The target is an ankyrin repeat domain-containing protein from Shewanella.

Target sequence: MNLQLKALKAIYDKKPHLVAKYISAGLTGNLLNFKDGVLLRAAITSNQPEIAKAILNAGANGFVLKGEAYAAAFKQNNPALIEIMRDWAERNPSELNTIPGLGRKLGLDSVESEV

Starting antibody Fv, numbered sequentially along each chain: VH: EVQLVESGGGLVQPGGSLRLSCAASGFTLSTFAMNWVRQAPGKGLEWVGEIKTRVKNYTTHYAESVKGRFTISRDDSKNSLYLQMNSLKTEDTAVYYCARAGVSISSSDSGDWGKPPWGQGTTVTVSS VL: DIVMTQTPLSLSVTPGQPASISCKSSQSLVASDGDTLLNWVLQKPGQSPQRLIYELSNRFSGVPDRFSGSGSGTDFTLKISRVEAEDVGVYYCMQNVRLHTFGQGTKLEIK

Predicted structure:
Amino acid sequence: MNLQLKALKAIYDKKPHLVAKYISAGLTGNLLNFKDGVLLRAAITSNQPEIAKAILNAGANGFVLKGEAYAAAFKQNNPALIEIMRDWAERNPSELNTIPGLGRKLGLDSVESEV
Amino acid sequence: EVQLVESGGGLVQPGGSLRLSCAASGFTLSTFAMNWVRQAPGKGLEWVGEIKTRVKNYTTHYAESVKGRFTISRDDSKNSLYLQMNSLKTEDTAVYYCARAGVSISSSDSGDWGKPPWGQGTTVTVSS
Amino acid sequence: DIVMTQTPLSLSVTPGQPASISCKSSQSLVASDGDTLLNWVLQKPGQSPQRLIYELSNRFSGVPDRFSGSGSGTDFTLKISRVEAEDVGVYYCMQNVRLHTFGQGTKLEIK
Repeated sequence: MNLQLKALKAIYDKKPHLVAKYISAGLTGNLLNFKDGVLLRAAITSNQPEIAKAILNAGANGFVLKGEAYAAAFKQNNPALIEIMRDWAERNPSELNTIPGLGRKLGLDSVESEV
Repeated sequence: EVQLVESGGGLVQPGGSLRLSCAASGFTLSTFAMNWVRQAPGKGLEWVGEIKTRVKNYTTHYAESVKGRFTISRDDSKNSLYLQMNSLKTEDTAVYYCARAGVSISSSDSGDWGKPPWGQGTTVTVSS
Repeated sequence: DIVMTQTPLSLSVTPGQPASISCKSSQSLVASDGDTLLNWVLQKPGQSPQRLIYELSNRFSGVPDRFSGSGSGTDFTLKISRVEAEDVGVYYCMQNVRLHTFGQGTKLEIK
């Protein structure tokens, strides 16, 4: 079983130490983005901010599926998840403008149109 | 606890200047766009202006009634927001509030009645 | 600028009865992402404003579920299903499609 599927199982089993182990074993960067970012999305939908942070810090793309991970984080209404996702968006501004309304929802701006 | 505290209000003559401050605590100001809103005595709320974040290039926008006279700035290292008011007029007399942008909510943001951080306000009186 | 018009400007309600406040905008408040950027704010007597509803119908956390927002692109309603004493104050609608504009406010009183 490859590291990607092992990590997905560890997320559903709520075992963050196993996810950290698989990251240390080379599950980093674009490998984390397989199946439209299922690892990040699973961590968010299962309300596991520690795992979501670890996956993002290991090089996962927070904007997978045109920001569907952010919609899931808002649905969870967990402040730790929202802060992790907002902090990632702030540090990765190049794609933020490609997701309509996200900056406004995150509080990075307050209007749809400036003038 | 999440808090915004405005200060620097006072009595000033028409044509004068005043600098308001808004100190944030319990959250990181640098990641939020910020707004100034005012309320003249016995009147409704009026938006004054906004300042955005680093990812939005710190862009500012102003209500037409204050454009060219008021300047919003922020010092993210001090977790503070400012409103420089120049060429003050009697119609600028109001309570001035600072307010945080965004719709994300934490339990610390939302206590009684979903209380996102609005300060208690600071009073500016422009009178000769 | 987008003009926001509230009716009534004042209303007096018996405790436990419903209340309804109308807000109309001079332009559509539908943003490019399909959300309707109409907000409701309450200012209780002697207090700072507090946010109630964002993006037409979403309550901020801690806002009682007796508050509901609805509407179309230019016609909006705030409903209180059962008015309580703590609901007294001035209610403002506010748009954030193009800058910010507040309605003139609706004062809610208990009779």

All structures and outcomes here come from computational prediction, and none from an assay.

## Candidate 1

The heavy Ala33His + Ile105Leu variant is predicted to bind worse and is dropped. In the parent sequence, heavy Ala33 makes a main-chain hydrogen bond with target Gly107 and rests against Asp109, while heavy Ile105 only grazes the surface. The variant cannot be placed reliably, so crowding by the larger histidine is only a guess.

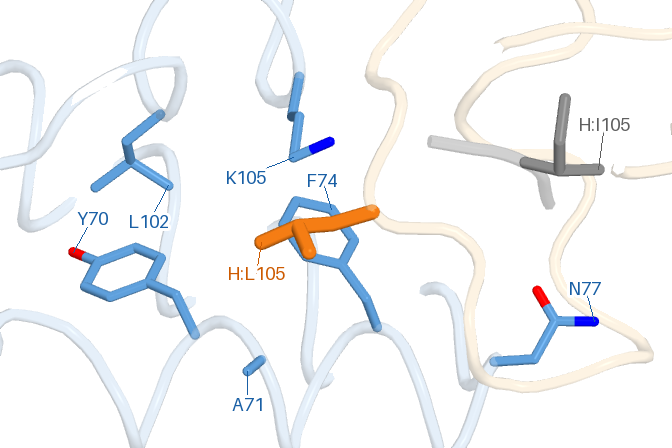
Heavy Ile105Leu laid onto the earlier pose, with the old side chain gray, the new one orange and target residues, including Phe74 and Asn77, blue. Throughout, dashed lines are the polar contacts of just the one model drawn; the description keeps to bonds found in a majority of the models.

## Candidate 2

Adding heavy Thr31Ser should make binding tighter, and it enters the parent sequence. The threonine in CDR-H1 only brushes the target, whereas serine hydrogen-bonds to Glu90 on a target helix. Losing the methyl group probably lets the hydroxyl turn toward the carboxylate.

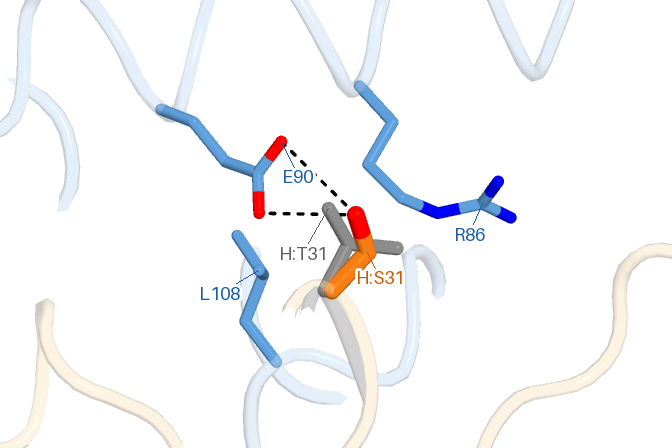
Heavy Thr31Ser beside target Arg86, Glu90 and Leu108.

## Candidate 3

Heavy Ser31Arg + Ala101Gly produces predicted binding equivalent to that of the parent sequence, which stays. The arginine trades the bond to target Glu90 for salt bridges with Glu83 and Asp87, but lies against the like-charged Arg86. In CDR-H3, glycine gives up most of the contact with target Ser110. Gains and losses may simply cancel.

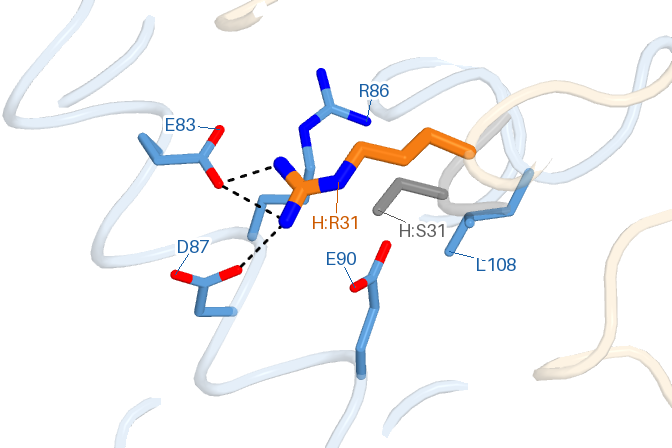
Heavy Ser31Arg among target Glu83, Arg86, Asp87 and Glu90.

## Candidate 4

Heavy Gly102His + Ser104Gly renders the antibody a stronger predicted binder, and both changes are carried forward. Heavy position 104 exchanges a hydrogen bond to target Arg86 for a main-chain bond with Lys105, while heavy 102 remains a marginal contact. Their neighbours settle in, heavy Val103 against target Leu106 and heavy Ile105 against target Phe74 and Asn77. Glycine's flexibility may let CDR-H3 reseat, although neither change is tested alone.

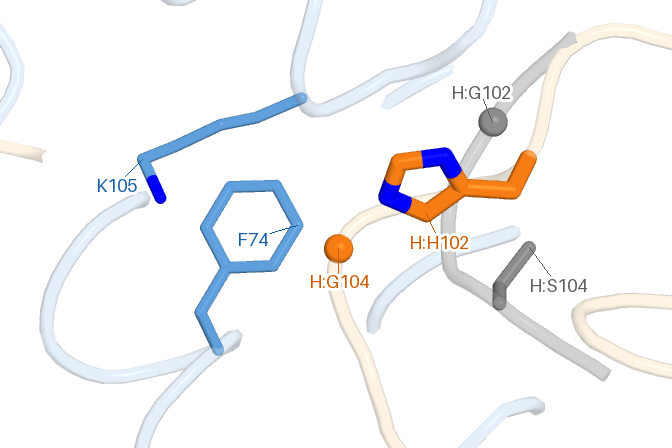
Heavy Gly102His + Ser104Gly near target Phe74 and Lys105, with the old binder laid onto the new pose.

## Candidate 5

With heavy Arg54Lys + Lys56Tyr introduced in CDR-H2, predicted affinity rises, and this becomes the parent sequence. Heavy position 54 loses its bond to the backbone of target Glu90 and finds no lasting partner. Heavy 56 gives up a hydrogen bond to target Asn97 and a salt bridge with Asp109, but its new ring lies against Leu96, Gly103, Leu108 and Asp109. Meanwhile heavy Lys52 pairs with target Asp109. Covering the two leucines while that charge stays satisfied is a plausible source of the gain.

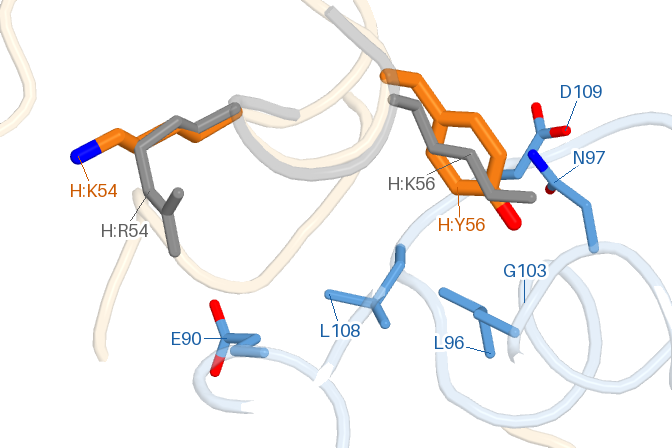
Heavy Arg54Lys + Lys56Tyr with target Glu90, Leu96, Gly103, Leu108 and Asp109.

## Candidate 6

The heavy Ile105Gly + light Leu99Phe variant binds worse in the prediction and is set aside. The isoleucine fills a patch formed by target Phe74, Asn77, Pro79 and Ile82, which glycine cannot cover, and heavy Ser106 and Ser107 also lose hydrogen bonds to target Asn77. Light position 99 is peripheral with either residue, so suspicion falls on the heavy change.

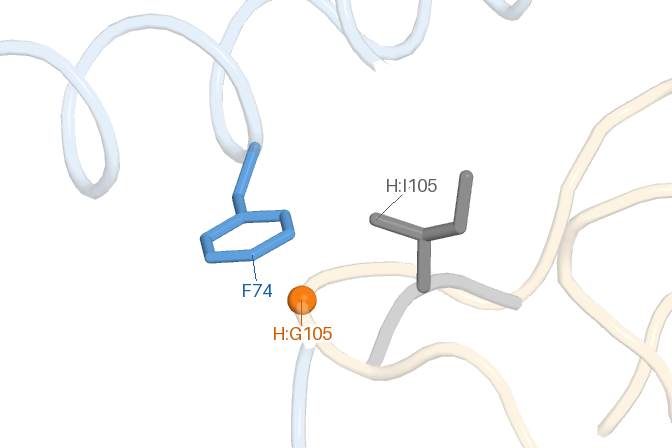
Heavy Ile105Gly near target Phe74, with the old binder laid onto the new pose.

## Candidate 7

Adding heavy Ser31Phe + Ile105Glu should make binding far weaker, so neither is kept. Phenylalanine loses the hydrogen bond to target Glu90 and leans on Phe74, Ile82, Glu83 and Arg86. Glutamate leaves the isoleucine's patch and only skims target Glu68. A carboxylate probably suits that largely nonpolar patch poorly, and the new ring may compete for it too.

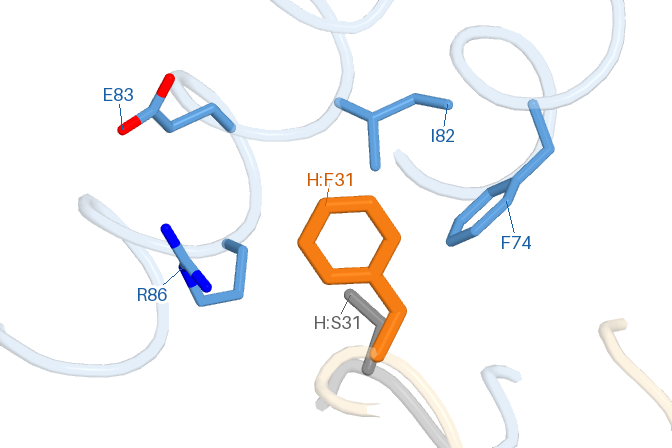
Heavy Ser31Phe with target Phe74, Ile82, Glu83 and Arg86, the old binder laid onto the new pose.

## Candidate 8

Heavy Lys52Arg + Tyr56Lys produces far looser predicted binding than the parent sequence and is discarded. The lysine at heavy 56 recovers its bonds to target Asn97 and Asp109, but the ring's cover over the leucines is gone. Heavy Arg52 forms its salt bridge with target Glu114 instead of Asp109. These polar pairings apparently do not replace what is lost.

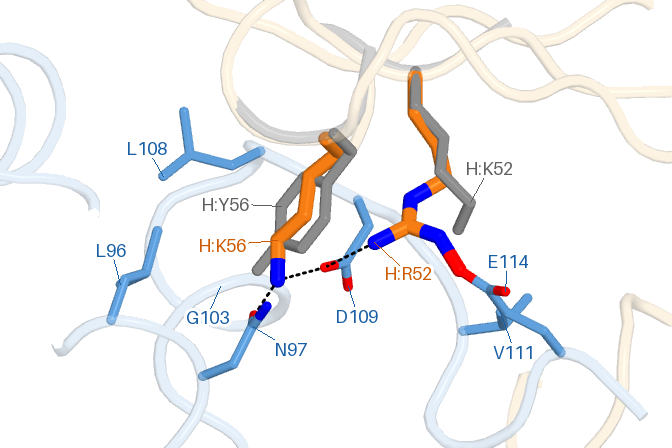
Heavy Lys52Arg + Tyr56Lys with target Leu96, Asn97, Leu108, Asp109 and Glu114.

## Candidate 9

Heavy Lys52Asn + light Asp35Tyr renders the antibody a weaker predicted binder, and the parent sequence stands. Asparagine reaches the backbone of target Ser110 but cannot balance the charge on Asp109. In CDR-L1, tyrosine merely lies against target Lys105, where aspartate forms an ion pair. Two salt bridges go at once, so their costs cannot be separated.

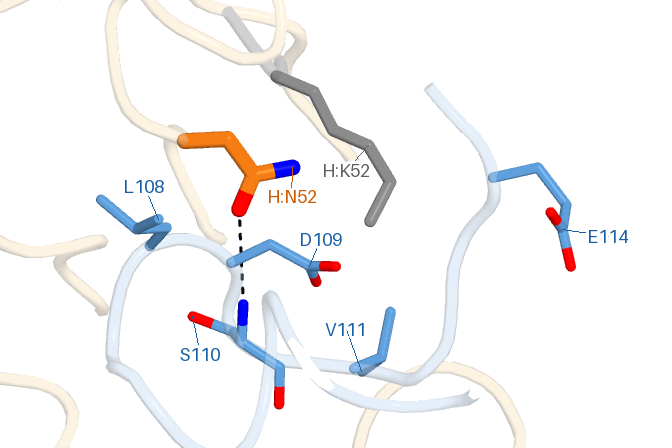
Heavy Lys52Asn beside target Leu108, Asp109 and Ser110.

## Candidate 10

With heavy Tyr56Lys + light Asp35Tyr introduced, computed affinity falls, and the pair is dropped. The lysine bonds to target Asn97 and Asp109 and touches Leu108, but no longer covers Leu96 or Gly103. Light Tyr35 again forfeits the salt bridge with target Lys105. Both candidates that remove heavy Tyr56 lose ground, which supports a role for the ring without isolating it.

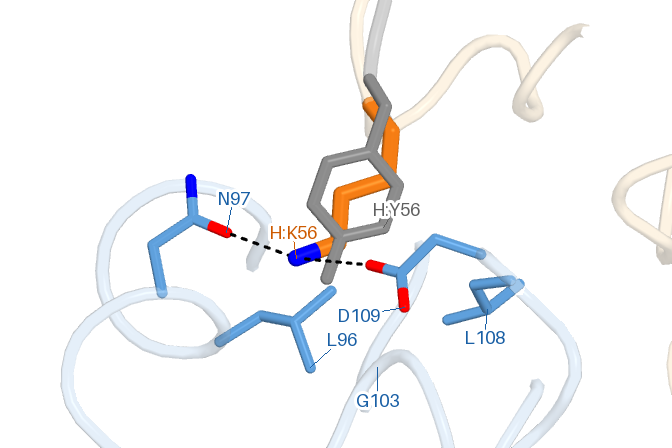
Heavy Tyr56Lys with target Leu96, Asn97, Gly103, Leu108 and Asp109.

## Candidate 11

The heavy Glu50Ser + light Asp35Asn variant shows no clear predicted gain or loss and is not adopted. Serine gives up a hydrogen bond to target Ser110 but removes a negative charge close to Asp109. Asparagine loses the salt bridge with target Lys105. Either the relief from repulsion offsets those losses, or neither bond contributes much.

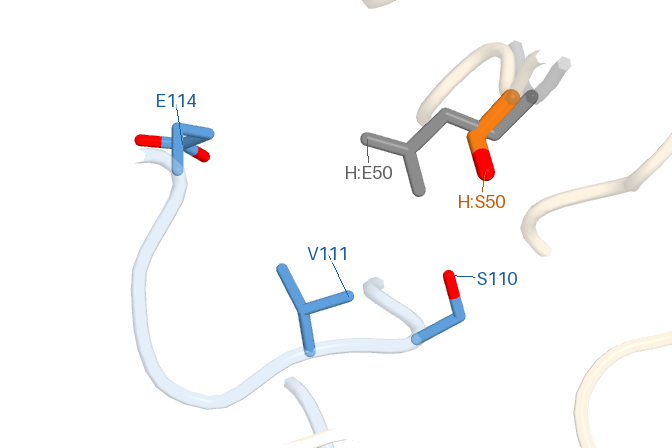
Heavy Glu50Ser near target Ser110, Val111 and Glu114.

## Candidate 12

Adding light Leu99Phe alone should leave binding about the same, and the parent sequence keeps its leucine. Either side chain at this CDR-L3 position only grazes target Val111. That points to heavy Ile105Gly as the damaging change in candidate 6.

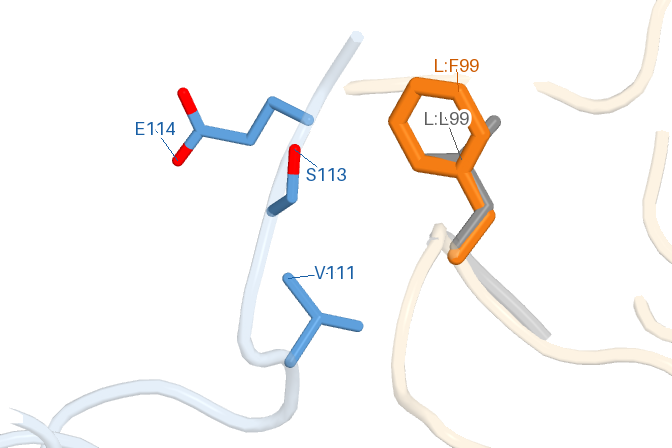
Light Leu99Phe near target Val111, Ser113 and Glu114.

## Candidate 13

Heavy Phe32Asp produces looser modelled binding than the parent sequence and is rejected. The ring rests on target Arg86 and Gly107, whereas aspartate hardly reaches Gly107 and forms no salt bridge with the arginine. The main-chain bond from heavy Gly104 to target Lys105 also disappears. This spot seems to need a broad packing surface more than a complementary charge.

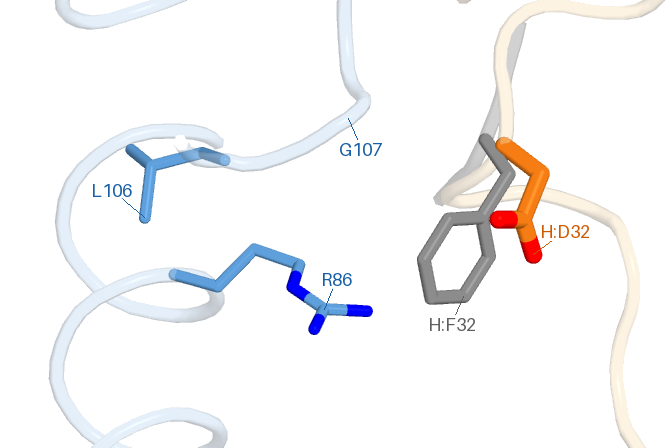
Heavy Phe32Asp with target Arg86, Leu106 and Gly107.

## Candidate 14

Heavy Val55Trp + light Asp33Ser renders the antibody a much weaker predicted binder and is not retained. Valine fits among target Glu90, Pro93, Leu96 and Leu108. Tryptophan leaves Pro93 and extends to Arg86 and Ala89, while heavy Ser31 and Phe32 lose their hold on that helix, suggesting that its bulk displaces CDR-H1. The light change also reduces a salt bridge with target Arg104 to a hydrogen bond, so both may contribute.

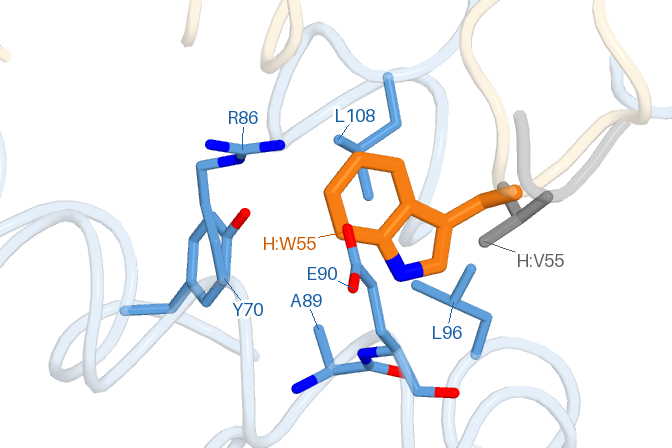
Heavy Val55Trp with target Arg86, Ala89, Glu90, Leu96 and Leu108, the old binder laid onto the new pose.

## Candidate 15

With heavy Phe32Trp + light His100Thr introduced, predicted affinity falls, leaving the parent sequence in place. Tryptophan preserves the contacts with target Arg86 and Gly107. Threonine loses the histidine's hydrogen bond to target Ser110 and nearly all its packing on Ser110 and Val111. That is the more obvious loss, although heavy Val55 also slips off target Leu96 and Leu108, and the larger ring may share the blame.

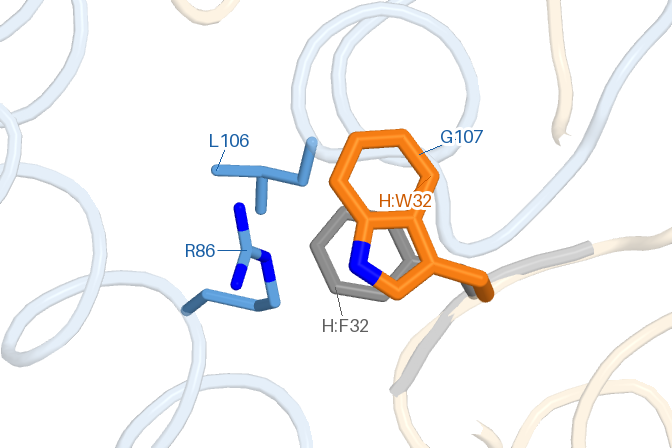
Heavy Phe32Trp beside target Arg86, Leu106 and Gly107.

## Candidate 16

The heavy Val55Arg + Ser106Asp variant is expected to bind far worse and is dropped. It puts one charge where valine meets a mostly nonpolar surface and another where serine hydrogen-bonds to target Asn77. Either could be disruptive, but the modelled complex is too uncertain to supply an explanation.

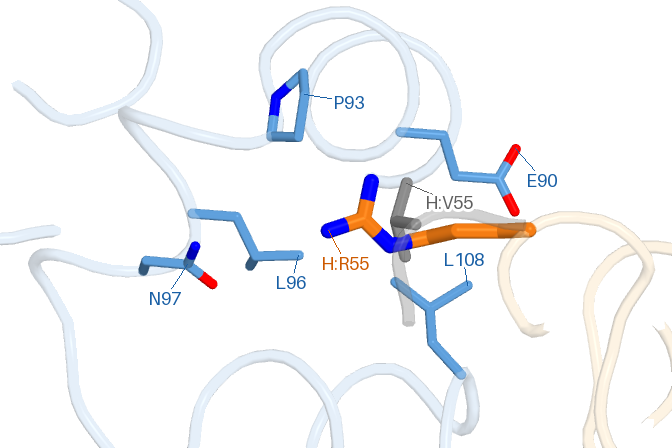
Heavy Val55Arg with target Glu90, Pro93, Leu96 and Leu108.

## Candidate 17

Adding heavy Gly104Tyr + Ser107Leu should make binding much weaker, and neither is kept. Tyrosine retains the main-chain bond with target Lys105 and adds packing there. Leucine stays on target Pro79 but loses the hydrogen bond to the Asn77 backbone. These local differences hardly explain so large a fall. Heavy Phe32, Val55 and Ala101 each lose a contact too, so the extra bulk may shift the wider interface.

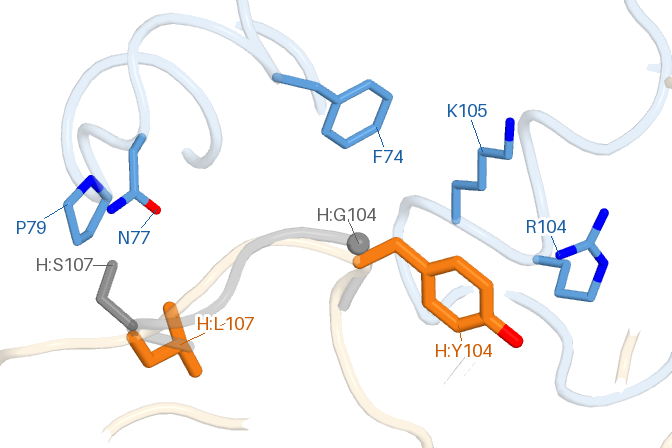
Heavy Gly104Tyr + Ser107Leu with target Phe74, Asn77, Pro79 and Lys105.

## The resulting design

The best of the series is candidate 5, which carries heavy Thr31Ser + Arg54Lys + Lys56Tyr + Gly102His + Ser104Gly. It is predicted to bind far better than the start, with a confidently modelled interface.

Final sequence: VH: EVQLVESGGGLVQPGGSLRLSCAASGFTLSSFAMNWVRQAPGKGLEWVGEIKTKVYNYTTHYAESVKGRFTISRDDSKNSLYLQMNSLKTEDTAVYYCARAHVGISSSDSGDWGKPPWGQGTTVTVSS VL: DIVMTQTPLSLSVTPGQPASISCKSSQSLVASDGDTLLNWVLQKPGQSPQRLIYELSNRFSGVPDRFSGSGSGTDFTLKISRVEAEDVGVYYCMQNVRLHTFGQGTKLEIK

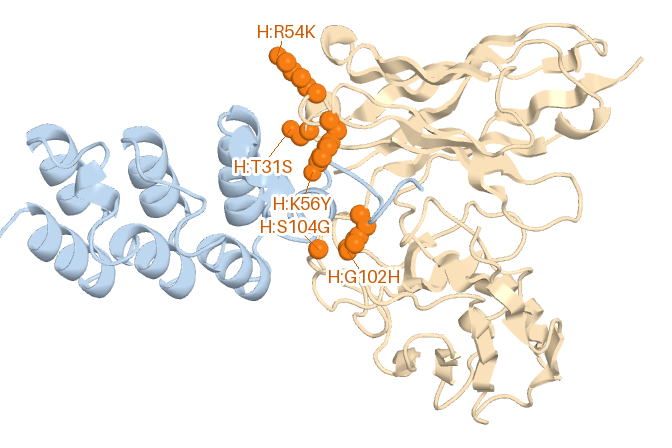
The whole final complex, with the target pale blue, the binder pale orange and side chains that differ from the start as orange spheres.

The predictions favor closely fitted nonpolar packing by the heavy chain. That means an aromatic at heavy 32 against target Arg86 and Gly107, a compact valine at heavy 55 and a tyrosine at heavy 56 over target Leu96 and Leu108, and an isoleucine at heavy 105 on the patch around target Phe74. Around these they favor small residues that make hydrogen bonds: heavy Ser31 to target Glu90, heavy Gly104 to the target Lys105 backbone, and heavy Ser106 and Ser107 to target Asn77.

Along the target's polar stretch, the favored design pairs heavy Lys52 with target Asp109, light Asp33 and Glu55 with target Arg104, and light His100 with target Ser110. Most of these preferences rest on paired changes, and light Glu55 is never varied, so the evidence is firmest at heavy 31, 32 and 105. Light 99 tolerates phenylalanine, and heavy 50 and light 35 together tolerate small neutral polar residues.

The predictions argue against stripping or charging the nonpolar anchors, and against adding bulk at heavy 33, 55 or 104. A larger side chain can make more contacts of its own while its neighbours lose theirs.